A proline set in a helix, with methionine and leucine side chains nearby, marks this binding site on a luciferase domain-containing protein from Actinomadura. The binder is a nanobody of 112 residues. Every structure and binding effect described here comes from computation, and none from experiment.

The target, which may be a single domain of the protein: MGLVSTAYSPLAWRAVEQLRTWPALRLWRADCGSGRALAIAERQIVHLPDAHAAEVFLTWPVIERMGPPLWRAENVRVRPDADWIEIALFGETDLELLISLTSVAIKAHLRVARGARPNALCPRVTWSRATSLEAGLATHA

The starting nanobody: EVQLVESGGGLVQAGGSLRLSCVASGIISRLLFAAWYRQPPGNERDWVATIQSSSTTYADSVKGRFTVSRDNAKNTLYLQMNSLEPEDTATYYCWDLLNMIWGQGTLVTVSS

Residues are numbered sequentially along each chain, without an antibody numbering scheme. The proline is the target's Pro69, and the nanobody meets it with both framework residues and its binding loops, the CDRs. Each step mutates the best design so far, called the template, and is judged against it.

## Step 1: Arginine at 98

The binder's Leu98, in CDR3, rests against the target's Ser100 and Leu101. In which direction does p.Leu98Arg shift predicted affinity?

Downward, and steeply. The variant finds no reliable binding position, so its contacts cannot be read. Arginine is long and charged, and probably suits this partly nonpolar helix face poorly. The template stays.

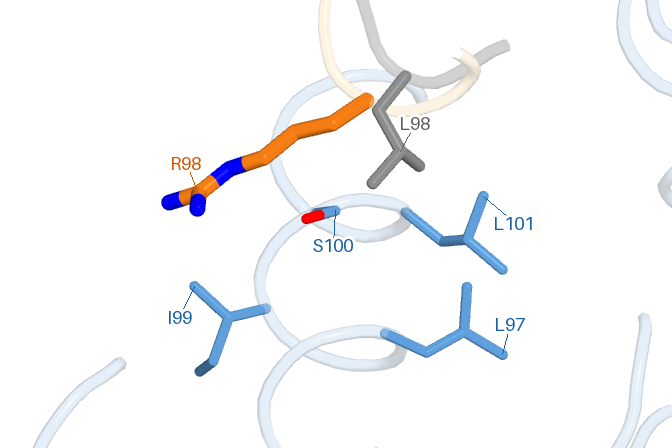
The binder's p.Leu98Arg beside target Leu97, Ile99, Ser100 and Leu101, with the old side chain gray, the new one orange and the target's residues blue. Here and below, any dashes link polar atoms that lie close in one sampled model; the description keeps to bonds found in a majority of the models.

## Step 2: Phenylalanine at 100

The binder's Met100, also in CDR3, lies on the target's Arg65 and Met66. Is it true that p.Met100Phe would impair recognition?

It is not; recognition is predicted to improve. Phenylalanine keeps both partners and also reaches the target's Val104, although the binder's Leu98 slips off target Leu101. A broad, rigid ring plausibly spans the two helices better than a flexible methionine. This variant becomes the template.

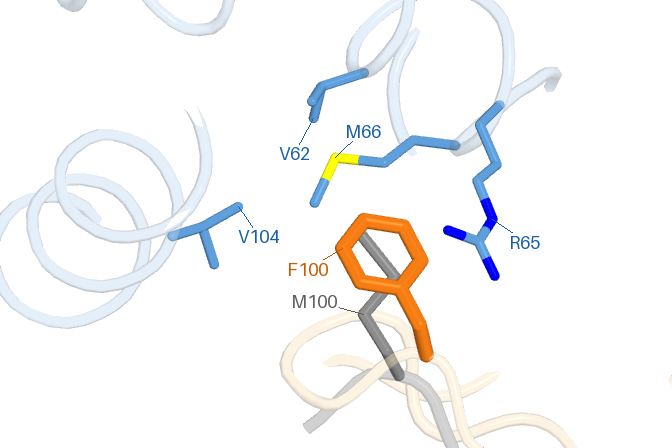
The binder's p.Met100Phe with target Val62, Arg65, Met66 and Val104.

## Step 3: Positions 30, 32, 33 and 98

In this template, the binder's Arg30 has no stable partner, Leu32 touches target Glu96, Phe33 covers target Pro69, Leu70 and Leu97, and Leu98 meets target Ser100. Is binding gained or reduced with p.Arg30Ile/p.Leu32Ile/p.Phe33Ser/p.Leu98Gln?

It is greatly reduced in the prediction, and no dependable complex emerges. Putting polar groups in place of an aromatic ring and a leucine likely removes hydrophobic packing, but the blame cannot be assigned to any one mutation. None is kept.

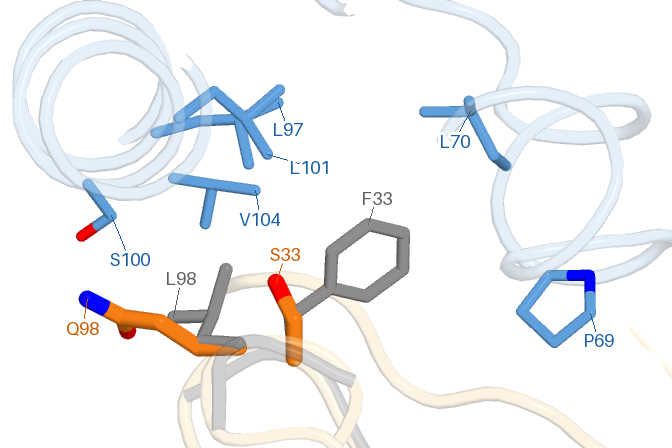
The binder's p.Phe33Ser/p.Leu98Gln, overlaid on the template's pose, near target Pro69, Leu70, Leu97, Ser100, Leu101 and Val104.

## Step 4: Alanine at 98

The binder's Leu98 currently leans only on the target's Ser100. Should p.Leu98Ala make binding tighter, looser or the same?

Much looser, by the computation. Alanine still touches that serine, so the contacts alone do not explain the drop. Leucine may fill space along the helix that a methyl group leaves empty. The template keeps its leucine.

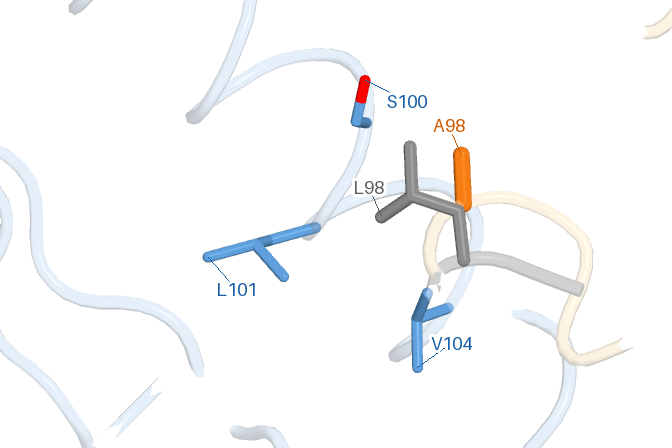
The binder's p.Leu98Ala facing target Ser100, Leu101 and Val104.

## Step 5: Other side chains at 30, 32, 33 and 98

The binder's Arg30 is still unpaired, with Leu32 on target Glu96, Phe33 on target Pro69, Leu70 and Leu97, and Leu98 on target Ser100. Is p.Arg30Val/p.Leu32Val/p.Phe33Asn/p.Leu98Lys worth pursuing?

No, it is expected to bind far worse, and its placement on the target is uncertain. As in step 3, polar or charged groups replace nonpolar ones at 33 and 98, a likely cause that cannot be separated from the CDR1 valines. The set is discarded.

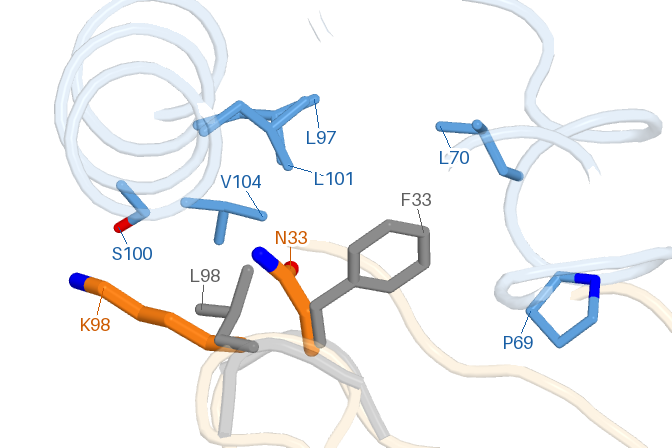
The binder's p.Phe33Asn/p.Leu98Lys, superimposed on the template's pose, near target Pro69, Leu70, Leu97, Ser100, Leu101 and Val104.

## Step 6: Positions 33, 52, 57 and 97

The binder's Phe33 covers target Pro69, Leu70 and Leu97. In CDR2, its Gln52 hydrogen-bonds to target Asn75 and touches target Leu97, while Thr57 grazes target Arg72. The binder's own Leu97 sits on target Met66 and Pro69. Should p.Phe33Trp/p.Gln52Leu/p.Thr57Lys/p.Leu97Val be considered a downgrade?

No, it is a predicted upgrade. Trp33 keeps the old ring's partners and adds target Met66, Val76 and Leu101. Leu52 gives up the hydrogen bond but stays on target Leu97, Lys57 forms a salt bridge with target Glu74, and Val97 retains its predecessor's contacts.

Elsewhere in the binder, Leu32 and Leu98 gain target Leu97, Leu98 regains target Leu101, and Ala35 leaves Pro69. Fuller coverage of the hydrophobic patch is a plausible reason for the gain, though no mutation can claim it alone. All four enter the template.

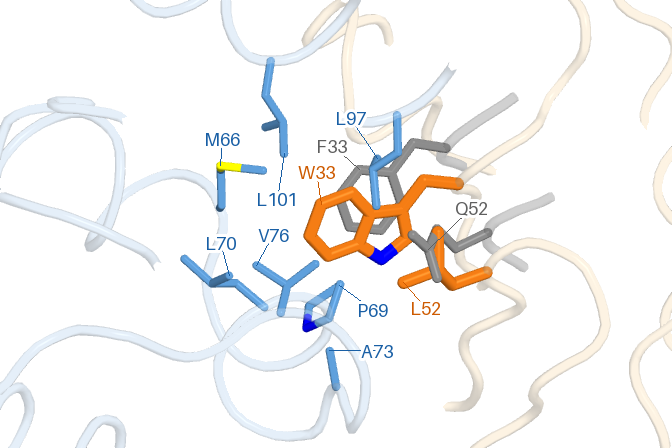
The binder's p.Phe33Trp/p.Gln52Leu among target Met66, Pro69, Leu70, Ala73, Val76, Leu97 and Leu101.

## Step 7: Tryptophan at 98

The binder's Leu98 now nestles against target Leu97, Ser100 and Leu101. Which way does p.Leu98Trp move affinity?

Predicted affinity falls sharply. Tryptophan touches only the serine. In CDR1, Arg30 loses the salt bridge it makes to target Glu96 in this template, and Leu32 loses target Glu96 and Leu97. The ring is probably too bulky to seat here and displaces the neighboring loop. The template stands.

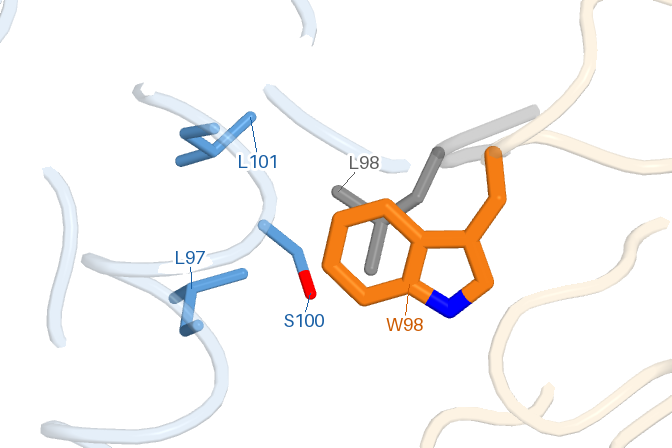
The binder's p.Leu98Trp against target Leu97, Ser100 and Leu101.

## Step 8: Methionine at 32

The binder's Leu32 lies across target Glu96 and Leu97. Would p.Leu32Met impair recognition?

No, modelled recognition holds about steady. Methionine meets the same partners, while the binder's Val97 loses target Met66. A nonpolar chain of similar size appears to do the same job, and Leu32 remains.

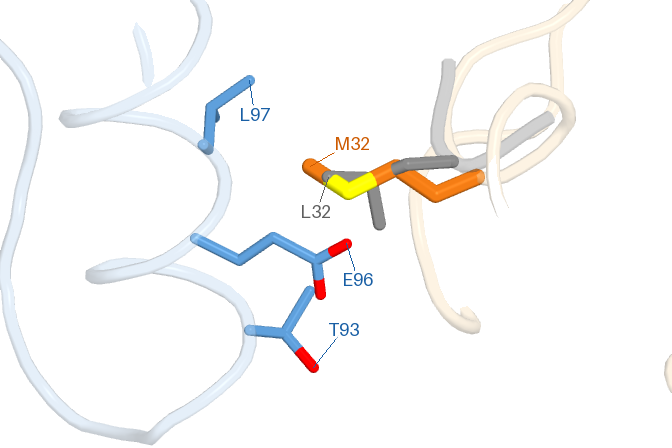
The binder's p.Leu32Met near target Thr93, Glu96 and Leu97.

## Step 9: Serine at 50

The binder's Thr50, in CDR2, touches the target's Pro69. Does p.Thr50Ser gain or lose binding?

Neither; the prediction is essentially unchanged. Serine still reaches the proline, suggesting that threonine's extra methyl group adds little. The template keeps Thr50.

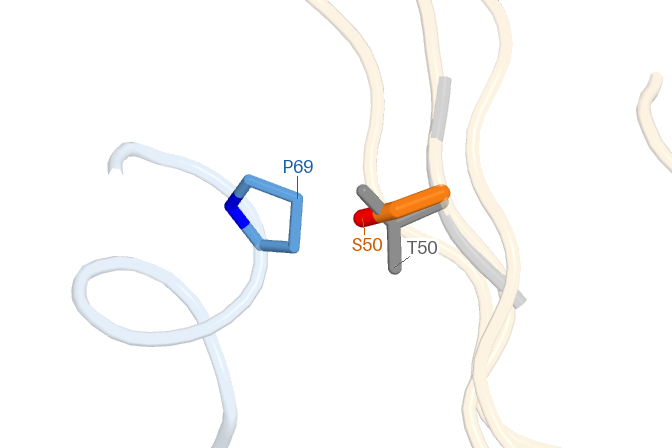
The binder's p.Thr50Ser next to target Pro69.

## Step 10: Positions 30, 95, 97 and 98

The binder's Arg30 pairs with target Glu96, its Trp95 and Val97 both press on target Met66 and Pro69, and Leu98 meets target Leu97, Ser100 and Leu101. What is the verdict on p.Arg30Lys/p.Trp95Ile/p.Val97Thr/p.Leu98Ile: tighter, looser or the same?

Looser, as computed. Lys30 preserves the salt bridge and Thr97 keeps valine's partners. However, Ile95 makes no lasting contact, Ile98 misses target Leu101, and the binder's Phe100 loses target Val104. Thinner hydrophobic packing likely accounts for the decline, with each mutation's share unknown. None is carried forward.

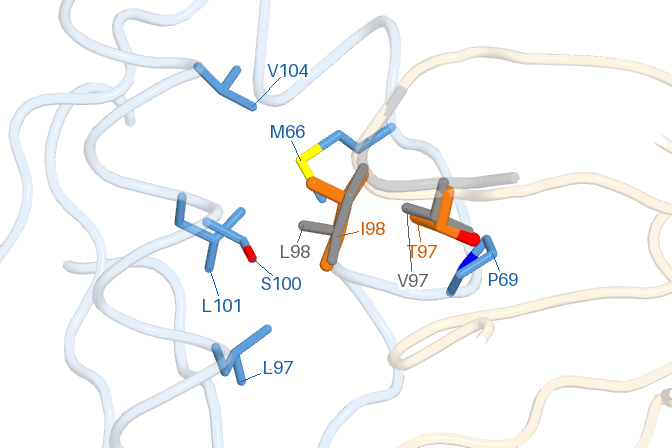
The binder's p.Val97Thr/p.Leu98Ile with target Met66, Pro69, Leu97, Ser100, Leu101 and Val104.

## Step 11: Leucine at 58

The binder's Tyr58, in CDR2, has no consistent contact with the target. Is p.Tyr58Leu worth pursuing?

Not for binding, which is predicted to stay about level. Leucine likewise finds no partner, which probably explains the indifference. A hydrogen bond appears between binder Ser53 and target Thr93 without evident benefit. Tyr58 stays.

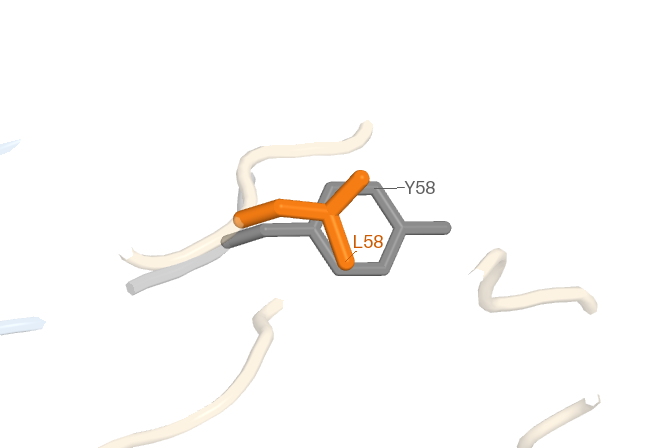
The binder's p.Tyr58Leu, with no target residue near enough to draw.

## Step 12: Aspartate at 98

The binder's Leu98 contacts target Leu97, Ser100 and Leu101. Does p.Leu98Asp count as a downgrade?

Yes, predicted binding weakens. Aspartate hydrogen-bonds to the serine but abandons both leucines. The binder's Arg30 also loses its salt bridge, Leu32 leaves target Leu97, and Val97 leaves target Met66. The new polar bond apparently cannot repay the lost nonpolar fit, and the template is retained.

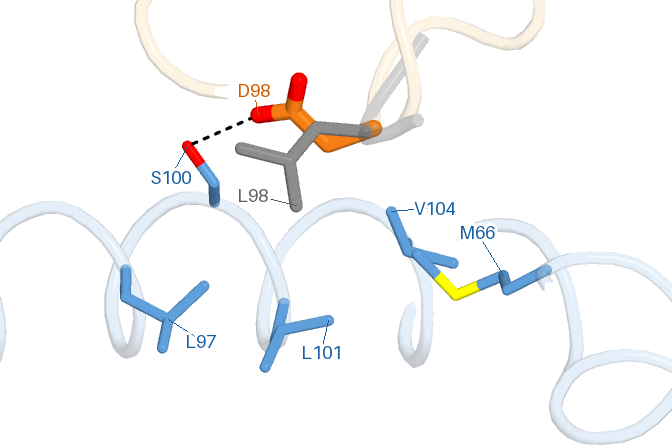
The binder's p.Leu98Asp near target Met66, Leu97, Ser100, Leu101 and Val104.

## Step 13: Threonine at 97

The binder's Val97 sits on target Met66 and Pro69. In which direction does p.Val97Thr, on its own, shift affinity?

In neither; affinity is expected to stay much the same. Threonine, shaped like valine, keeps both contacts, and the binder's Trp33 gains a hydrogen bond to the backbone of Pro69. This suggests that the loss in step 10 owed more to the other mutations. Val97 remains.

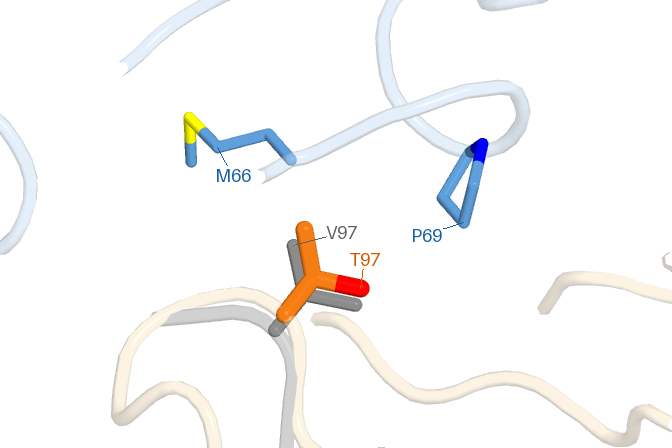
The binder's p.Val97Thr against target Met66 and Pro69.

## Step 14: Threonine at 57

The binder's Lys57 forms a salt bridge with target Glu74. Is it true that restoring the original residue, with p.Lys57Thr, would impair recognition?

It is not; computed recognition hardly moves. Threonine only brushes target Arg72 and Glu74. Meanwhile, the binder's Asp60 and the backbone of Tyr58 bond to Arg72, and Trp33 loses target Leu101 but hydrogen-bonds to the Pro69 backbone. The lysine's bridge may be worth little, or these contacts may replace it. Either way, the gain in step 6 seems not to depend on it. The template keeps Lys57.

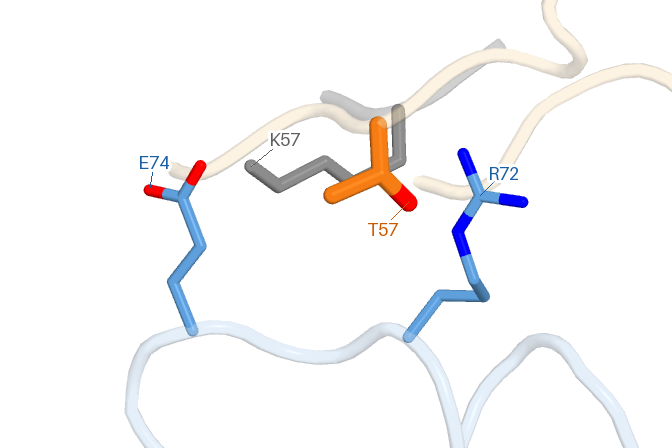
The binder's p.Lys57Thr beside target Arg72 and Glu74.

## Step 15: Glycine at 53

The binder's Ser53, in CDR2, only skims target Thr93. Is binding gained or reduced with p.Ser53Gly?

Neither, as far as the prediction shows. Glycine skims the same residue, so the serine side chain probably contributes little. The template is unchanged.

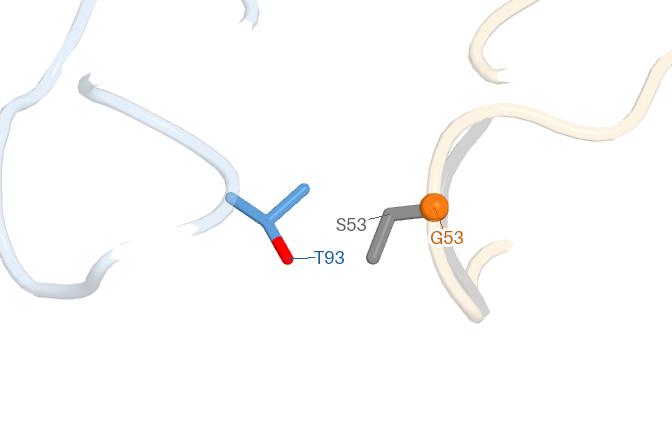
The binder's p.Ser53Gly near target Thr93.

## The resulting nanobody

The best design is the template from step 6, carrying p.Phe33Trp/p.Gln52Leu/p.Thr57Lys/p.Leu97Val/p.Met100Phe. It is predicted to bind far better than the starting nanobody, with a confidently modelled interface.

Its sequence: EVQLVESGGGLVQAGGSLRLSCVASGIISRLLWAAWYRQPPGNERDWVATILSSSTKYADSVKGRFTVSRDNAKNTLYLQMNSLEPEDTATYYCWDVLNFIWGQGTLVTVSS

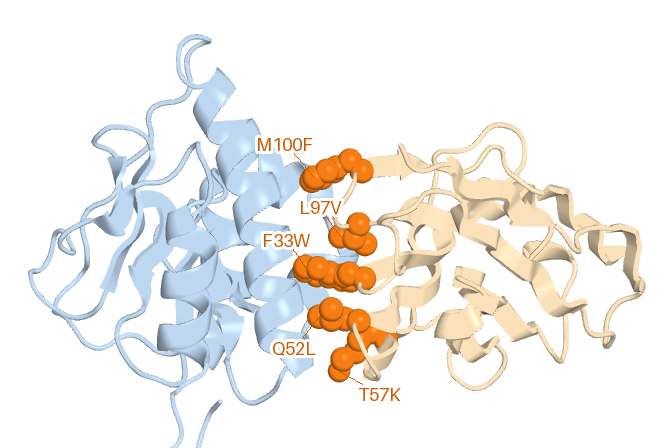
The whole final complex, with the target pale blue, the binder pale orange and the side chains that differ from the start as orange spheres.

## What this target wants

The predictions favor close hydrophobic coverage of the target's Met66, Pro69, Leu70, Leu97 and Leu101. In the binder, Trp33 spans this patch and Leu52 borders it, although both arrive in a group of mutations. Trp95, Val97 and the framework's Tyr37 and Trp47 surround the proline. Phenylalanine at binder position 100, reaching target Val104, is the only gain traced to a single mutation.

Binder position 98 favors leucine: smaller, bulkier and charged replacements all lower predicted binding. Combinations that put a small polar residue at 33 or remove the ring at 95 also fare poorly, though each changes 98 too.

There is more freedom elsewhere in the binder, where Met32, Ser50, Gly53, Thr57, Leu58 and Thr97 are each tolerated singly. Salt bridges to the target's Glu74 and Glu96 line the rim, but the first appears dispensable and the second is never tested alone. Above all, the predictions argue against trading well-fitted nonpolar packing for a charge or a hydrogen bond.